Biochemist: The target is a Trm112p-like protein from Nosema: MKPFLLGILKCKHCPFTSQLDLEVEEVKELDECFSLDVMKKEEIIRKIVKGFKINEFTEEDIKEYLERDNEKVSKLLFGTDVVKGRVTCMDCKVVYPIEDSILDTVDTK

The starting antibody Fv is: VH: QVQLVQSGAEVKKPGASVKVSCKASGYTFTDYNMQWVRQAPGQGLEWMGEISPKVGKTEYTENFKDRVTMTRDTSTSTVYMELSSLRSEDTAVYYCARDDSGGYTSGQFAVWGQGTLVTVSS VL: DIQMTQSPSSLSASVGDRVTITCGASENILSFLNWYQQKPGKAPKLLIYGASFLADGVPSRFSGSGSGTDFTLTISSLQPEDFATYYCQNTASATLTFGQGTKVEIK

Predicted starting complex, target first:
């Protein structure tokens, strides 16, 4: 799963737009890395960083990315693939597993 | 039933202002941003800006930032768009739309008002 | 601002035809693209979000594909109710921009 998809995805169970949380278990680094201005919304960057549980990210890293660019943030957003983990809807608590880089959005409730 | 009901058509002279209302029903008003889009006769869609009804935060495009004001009244579940210093090229249908993107991104305009025709003529 | 260019500007097709509309972005927008349908005198209707995700209540004959700069909306078997104008929308930048529209007319 590409991390930026967290900003696009919707819960299949909720009739409203719900809050989705990412939890990462395994990643793969990609050869590509570039920045896109849409991913300069502080809320989604913080959600993604939290999901990776990376202690090395500082407030300055996020601020630098929001203002122009930051290599660590750009690598996380666009140069990383989530191989194993899950996406949880914080409203209905349904869990969507990520296996083999594929987010399973099939309704299992 | 989720619904956005806009105020009626308006005829204005150049230099005047117009205030279009958009009343929301059938959902929690403060959970979704509200967008404004206009469409000149025979033309495409033009995004004007957004308002977050929870805190009243607004974002406007460069083309409108000096002339547009968006406000909301949470007690009536209503957003307002006011466009000042009207010109003939401001003649358009003005739409409000609910953004279902969840606040992380923008642009999923899933529910639209019926539109408000604003005609600007001498 | 990211410019969105649709092709063709208009087309005529018969009921049952496969219809394809393209949208080109001036910059890489990954999957940050939506599609809308608008019938005369009506507000637009969201069809596709995130380039390929079908909006609620939209028939399965509609599909979206593409990423980066080149995107496609496909109607697998055109129906009489699909006669409308279609717009793509960039959602990758702070300024949301629409394509100029593609008018689909049924012969």
């Amino acid at each position: 799963m590409k991390p930026f998809l967290l900003g696009i995805l919707k819960c299949k169970h909720c009739p409203f737009t719900s809050q989705l949380d990412l939890e990462v278990e395994e990643v793969k680094e990609l050869d590509e890395c570039f920045s896109l201005d849409v991913m300069k919304k502080e809320e989604i960057i913080r959600k993604i960083v939290k999901g990776f549980k990376i202690n090395e990210f500082t407030e300055e890293d996020i601020k630098e990315y929001l203002e122009r660019d930051n290599e660590k943030v750009s690598k996380l957003l666009f140069g990383t693939d989530v191989v194993k983990g899950r996406v949880t809807c914080m409203d209905c608590k349904v869990v969507y597993p990520i296996e083999d880089s594929i987010l399973d959005t099939v309704d299992t409730k | 039933q989720v619904q956005l009901v806009q105020s009626g058509a308006e005829v204005k002279k150049p230099g005047a202002s117009v205030k279009v209302s958009c009343k929301a029903s059938g959902y929690t008003f403060t959970d979704y941003n509200m967008q404004w889009v206009r469409q000149a006769p025979g033309q495409g869609l033009e995004w004007m800006g957004e308002i977050s009804p929870k805190v009243g935060k607004t974002e406007y495009t460069e083309n409108f930032k000096d002339r547009v004001t968006m406000t909301r009244d949470t007690s009536t579940s209503t957003v307002y768009m006011e466009l000042s210093s009207l010109r003939s090229e401001d003649t358009a249908v003005y739409y409000c739309a609910r953004d279902d993107s969840g606040g992380y991104t923008s642009g999923q305009f899933a529910v639209w008002g019926q539109g408000t025709l604003v005609t600007v003529s001498s | 601002d990211i410019q969105m260019t649709q092709s063709p500007s208009s087309l005529s097709a018969s009921v049952g035809d496969r219809v394809t509309i393209t949208c080109g972005a001036s910059e890489n927008i990954l999957s940050f693209l939506n599609w809308y349908q608008q019938k005369p005198g009506k507000a637009p209707k969201l069809l596709i979000y995130g380039a390929s995700f079908l909006a609620d209540g939209v028939p399965s004959r509609f599909s979206g594909s593409g990423s980066g700069t080149d995107f496609t909306l496909t109607i697998s078997s055109l129906q009489p109710e699909d006669f409308a104008t279609y717009y793509c929308q960039n959602t990758a930048s702070a300024t949301l921009t629409f394509g100029q529209g593609t008018k689909v007319e049924i012969k």

Where do they meet?

Structural biologist: The site combines helical residues, including Phe4, Leu5, Gly7, Ile8, Glu43 and Ile44, with loops carrying Leu9, Lys10, Phe16 and Leu36 to Lys41. Numbering is sequential along each chain; antibody residues carry VH or VL, and unlabelled residues are the target's. All structures and binding changes here are computed predictions, not observations.

Biochemist: True or false: VH D100M and Y104W with VL F32V strengthen binding.

Structural biologist: False; predicted binding weakens. VH Asp100 only grazed the target, but VH Tyr104 lay against Gly7, Glu43 and Ile44 and hydrogen-bonded to Gln19. VL Phe32 covered Phe4, Ile8, Leu36, Val38 and Met39, a greasy patch valine may be too small to fill. No reliable pose emerges.

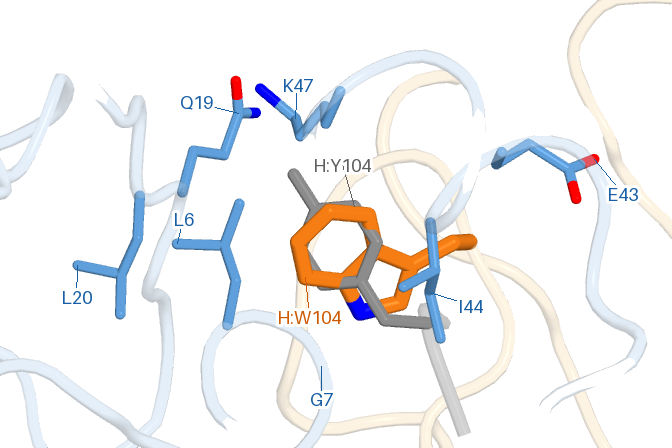
VH Y104W near Gln19 and Ile44, with the old side chain gray, the new orange and target residues blue. Each close-up shows one of several predicted models, with close polar atoms joined by dashes; the text follows the consensus of the predictions, so the two can differ.

Biochemist: With VH G103N, Y104Q and T105L plus VL A92V, is binding more or less avid?

Structural biologist: Less avid, by prediction, and the pose is uncertain. Leucine lacks the hydroxyl of VH Thr105, which hydrogen-bonded to the Gly7 backbone, though any of these mutations could be responsible.

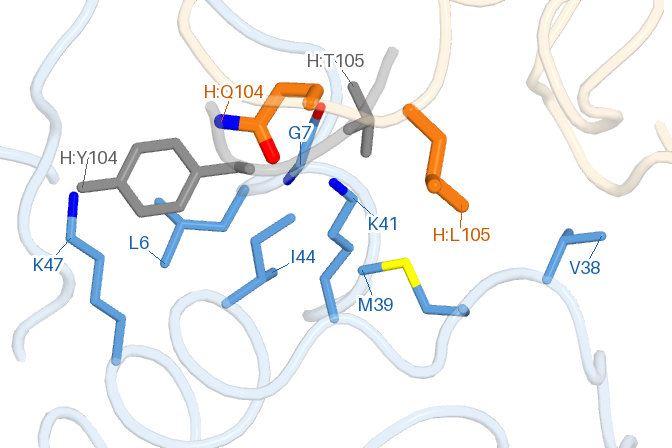
VH Y104Q and T105L near Gly7 and Ile44.

Biochemist: Does the variant with VH Y32W and VL L30F hold on more tightly?

Structural biologist: Seemingly not; its modelled grip loosens. VH Tyr32 rested on Phe16 and hydrogen-bonded to the Thr17 backbone, while VL Leu30 nestled among Phe4, Phe34, Leu36 and Phe78. Larger side chains may crowd these spots, but the placement is unreliable.

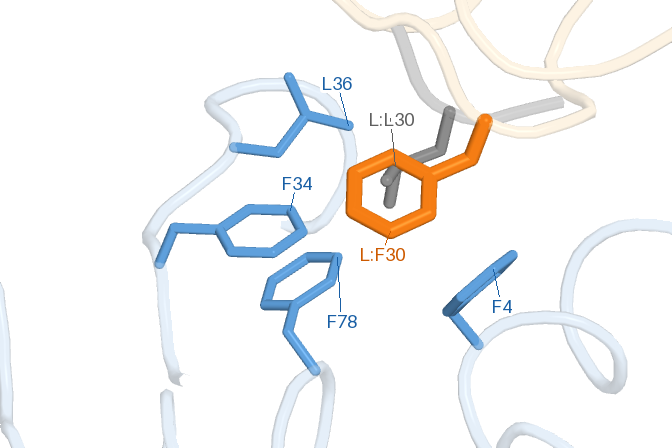
VL L30F among Phe4, Phe34, Leu36 and Phe78.

Biochemist: Is VH Q108M with VL F53I and S93N harmful or helpful?

Structural biologist: Harmful, in the prediction, with no dependable pose. VH Gln108 hydrogen-bonded to the Ile8 backbone, which methionine's side chain cannot readily do. VL Phe53 leaned on Leu9, and VL Ser93 brushed Val38.

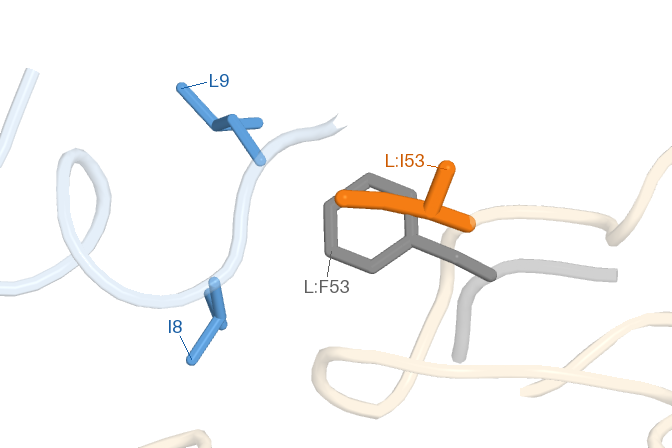
VL F53I beside Ile8 and Leu9.

Biochemist: What's the likely effect of VH G103D and F109E?

Structural biologist: A large predicted loss in binding. Neither position touched the target steadily and the pose is unresolved, so contacts don't explain it. Glutamate might disturb the antibody's own packing.

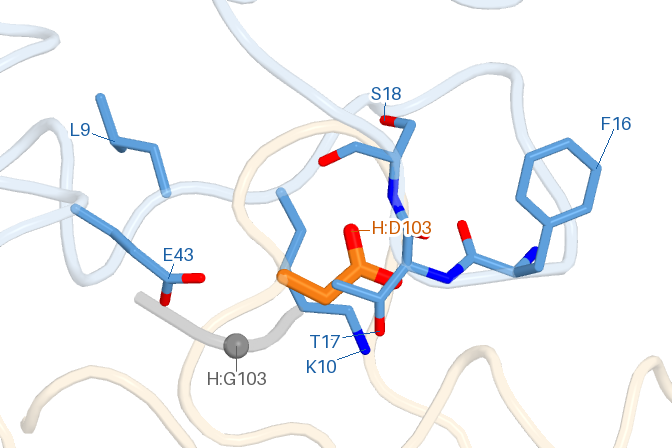
VH G103D laid onto the earlier pose, with Thr17, Ser18 and Glu43.

Biochemist: Which binds more tightly, the variant with VH Y104W and VL Y49K or the working design?

Structural biologist: The working design, by a wide predicted margin. The variant finds no clear pose. Framework residue VL Tyr49 sat near Lys10 and Lys12, which could repel a lysine.

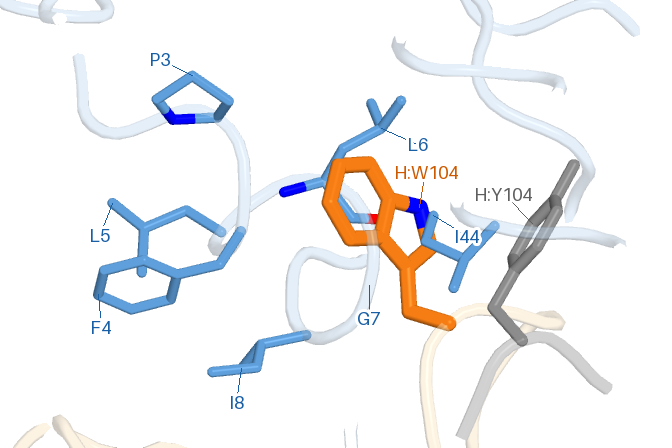
VH Y104W laid onto the earlier pose, with Gly7 and Ile44.

Biochemist: True or false: VL I29M and S31M strengthen binding.

Structural biologist: True, predicted binding improves, and this becomes the working design. VL Ser31 touched Phe4; the longer, nonpolar methionine reaches Leu5, plausibly suiting this hydrophobic helix. VL Met29 just brushes Leu36. Elsewhere, VH Glu50 gains a salt bridge with Lys41, and VL Ala92 a backbone hydrogen bond with Asp37.

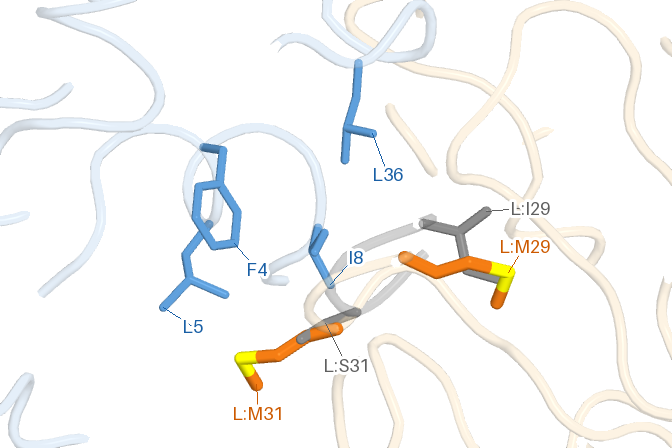
VL S31M and I29M near Phe4, Leu5 and Leu36.

Biochemist: Do VH S101W and Y104E with VL T91F and S93N make binding more or less avid?

Structural biologist: More avid, as modelled, so all four carry forward. VH Ser101 merely grazed Gly7; tryptophan spreads over Gly7, Ile8, Ser18 and Ile44. VL Phe91 reaches Ile8, while VL Asn93 makes no steady contact. VH Glu104 keeps Glu43 and Ile44 but drops tyrosine's hydrogen bonds to Gln19 and Lys47. The Lys41 salt bridge and VH Thr105's hold on Gly7 also go. The added aromatic packing may outweigh those losses.

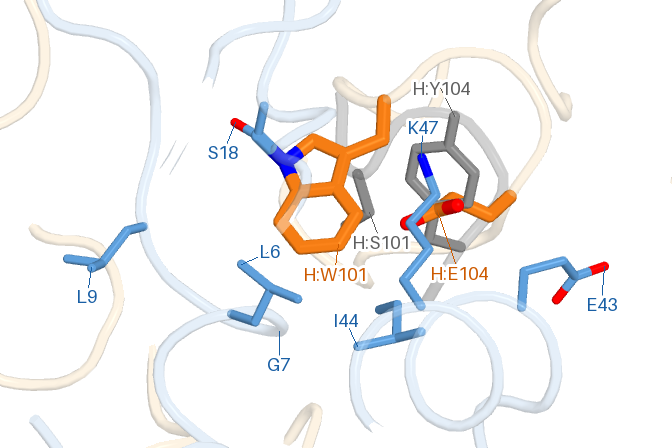
VH Y104E and S101W near Gly7 and Ile44, with the old binder laid onto the new pose.

Biochemist: Does adding VL N28M, D56F and A92M tighten the hold?

Structural biologist: Seemingly not; the predicted grip loosens sharply, leaving no trustworthy pose. VL Asn28 touched Leu36, VL Asp56 skimmed Pro15, and VL Ala92 sat against Val38, perhaps without room for more.

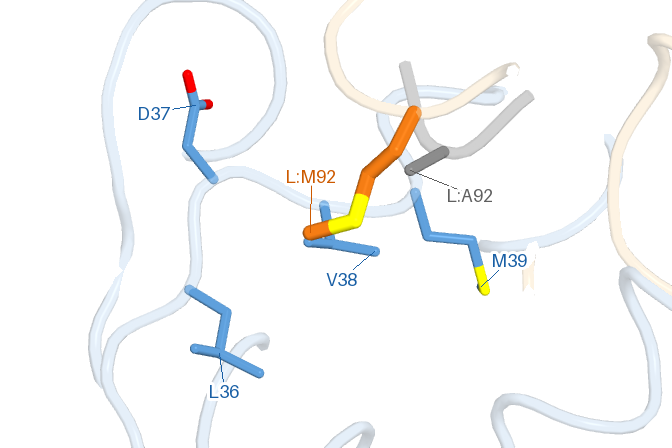
VL A92M laid onto the earlier pose, beside Val38 and Met39.

Biochemist: Are VL M31R, Y49Q and F91Y harmful or helpful?

Structural biologist: Predicted to be very harmful, with the pose in doubt. VL Met31 lay on Leu5 and VL Phe91 on Ile8, nonpolar partners that probably disfavor a charge or hydroxyl. VL Tyr49 had rested against Lys10.

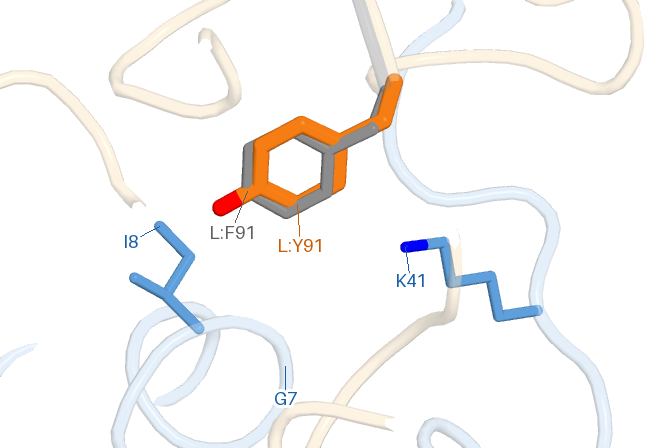
VL F91Y laid onto the earlier pose, near Ile8.

Biochemist: What should we expect from VH W101T and G102R with VL E27R and Y49Q?

Structural biologist: A large computed loss. VH Arg102 forms a salt bridge with Asp91, VL Arg27 forms one with Asp37, and VL Gln49 still touches Lys10. But VH Thr101 only skims Thr17 and Ser18, and VH Gln108 loses its bond to Ile8. Salt bridges apparently cannot replace what is lost.

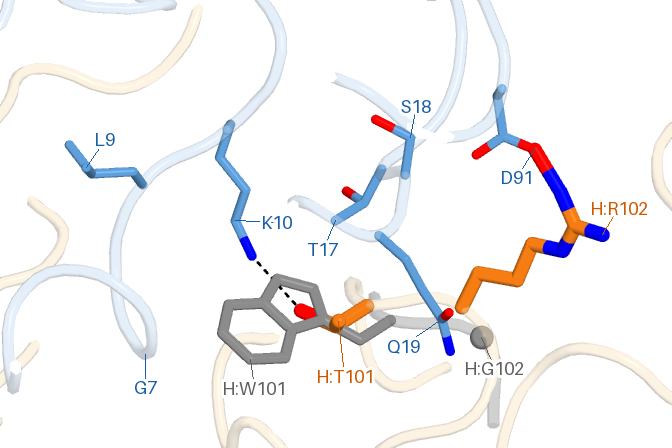
VH W101T and G102R near Ser18, Gln19 and Asp91.

Biochemist: Compare VH G102A plus VL F32Y with the working design: which binds more tightly?

Structural biologist: The working design is predicted far ahead, and the variant's placement is unclear. VL Phe32 contacted Phe4, Ile8, Val38 and Met39, where a hydroxyl may be costly to bury. VH Gly102, just touching Gln19, might provide needed flexibility.

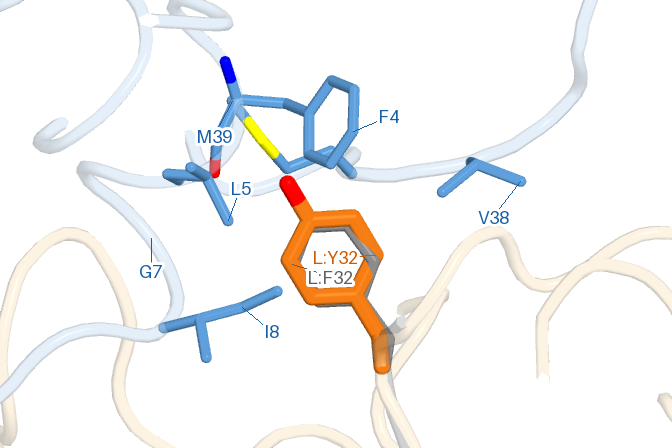
VL F32Y laid onto the earlier pose, among Phe4, Ile8 and Met39.

Biochemist: True or false: VH G107H with VL M29W, F32L and A92I strengthens binding.

Structural biologist: False; predicted binding is much weaker, without a settled pose. VL Phe32 loses its ring, VL Ala92 grows beside Val38, and the other two positions, which had little or no contact, gain bulk. The causes cannot be separated.

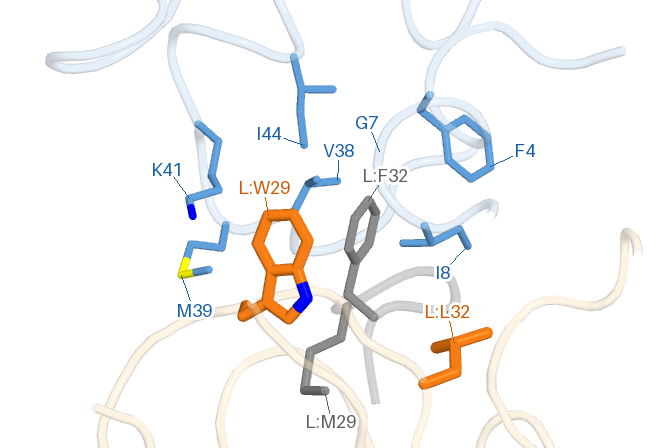
VL F32L and M29W near Phe4, Ile8 and Val38.

Biochemist: Is the VH D100K and G107L variant more or less avid?

Structural biologist: Much less avid, computationally, with no firm pose. VH Asp100 formed a salt bridge with Lys10, so lysine would presumably bring like charges together. VH Gly107 had no steady contact.

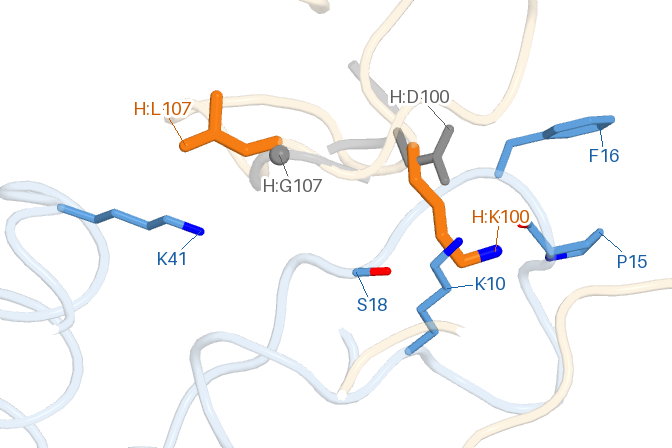
VH D100K and G107L laid onto the earlier pose, with Lys10 and Phe16.

Biochemist: Does VH W101D with VL M29Y and D56I hold on more tightly?

Structural biologist: Seemingly not; the modelled grip is far looser. In a shifted pose, VH Asp101 trades tryptophan's broad packing for a salt bridge with Lys41, and VH Asp100 loses its own with Lys10. VL Ile56 meets Lys12 and Pro15, while VL Tyr29 finds no steady partner.

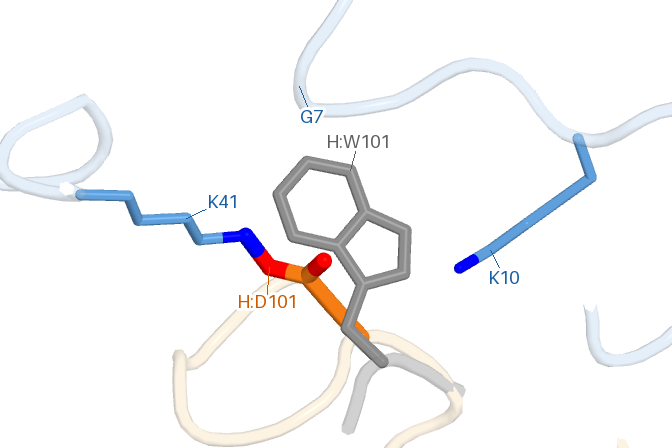
VH W101D near Lys41, with the old binder laid onto the new pose.

Biochemist: Are VH S106W and Q108E with VL Y49W and G50L harmful or helpful?

Structural biologist: Strongly harmful, by prediction. VH Trp106, VL Trp49 and VL Leu50 all press on Ile8, and the pose moves, perhaps through crowding. VH Glu108 loses glutamine's hydrogen bonds to Ile8 and Lys10, and VH Asp100 loses its salt bridge.

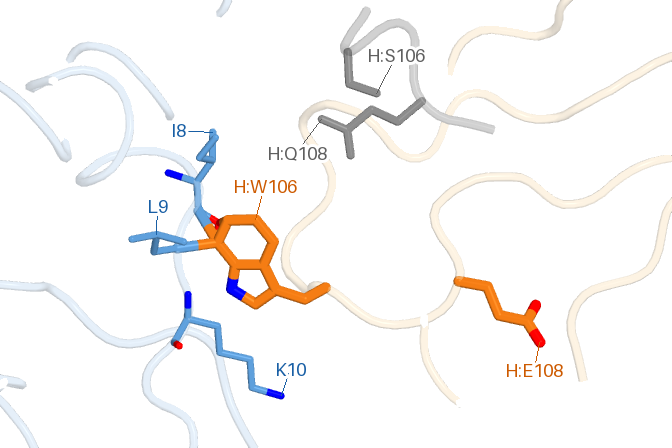
VH S106W and Q108E near Ile8 and Lys10, with the old binder laid onto the new pose.

Biochemist: What's the likely effect of VH W101S and G103D with VL A94G?

Structural biologist: Likely a loss in predicted binding. VH Ser101 keeps none of tryptophan's contacts, and VH Asp103 sits near Glu43, probably repelling it. VL position 94 stays off the target.

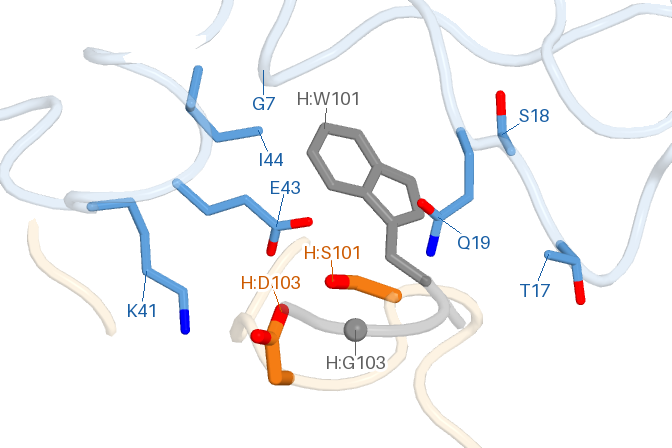
VH W101S and G103D near Gly7, Glu43 and Ile44.

Biochemist: Compare VH Q108M and A110G plus VL F53I with the working design: which binds more tightly?

Structural biologist: The variant, in the prediction, and it becomes the working design. VH Met108 exchanges hydrogen bonds for nonpolar contact with Ile8 and Phe16. VL Ile53 keeps Leu9 and swaps Ile8 for Leu5; VH Gly110 makes no steady contact. The pose shifts: VH Trp101 gains Phe16, Thr17 and a hydrogen bond to the Gly7 backbone, while VH Asp100 releases Lys10. VH Q108M and VL F53I were in a losing variant earlier, so their value may depend on the surrounding residues.

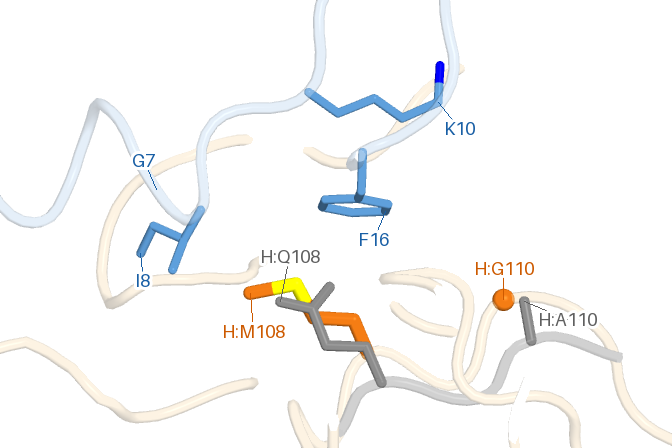
VH Q108M and A110G with Ile8, Lys10 and Phe16.

Biochemist: Which design is best overall?

Structural biologist: That one, with a confidently modelled interface and far better predicted binding than the start: VH: QVQLVQSGAEVKKPGASVKVSCKASGYTFTDYNMQWVRQAPGQGLEWMGEISPKVGKTEYTENFKDRVTMTRDTSTSTVYMELSSLRSEDTAVYYCARDDWGGETSGMFGVWGQGTLVTVSS VL: DIQMTQSPSSLSASVGDRVTITCGASENMLMFLNWYQQKPGKAPKLLIYGASILADGVPSRFSGSGSGTDFTLTISSLQPEDFATYYCQNFANATLTFGQGTKVEIK

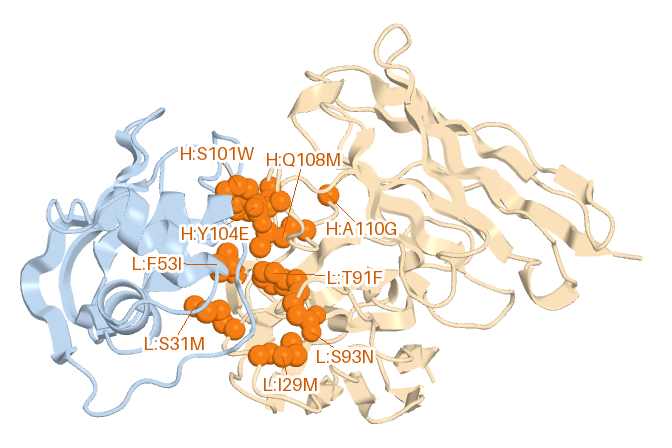
The final complex, target pale blue and binder pale orange, with side chains changed from the start as orange spheres.

Biochemist: So what does this target want?

Structural biologist: The predictions favor nonpolar coverage of Phe4, Leu5, Ile8, Leu9 and Phe16. That means tryptophan at VH 101, spanning Phe16 to Ile44; phenylalanine at VL 32 and 91; and aliphatic side chains in VH Met108 and VL Leu30, Met31 and Ile53. At the edges, VH Glu104 lies along Lys41, Glu43 and Ile44, VL Tyr49 and Asp56 engage Lys10, and small VL Ala92 bonds backbone to backbone with Met39.

They disfavor shrinking VH Trp101, replacing VL Phe32 or Tyr49, enlarging VL Ala92 or VH glycines 102, 103 and 107, and placing like charges near Lys10 or Glu43. Since the mutations always came in groups, each preference remains an inference.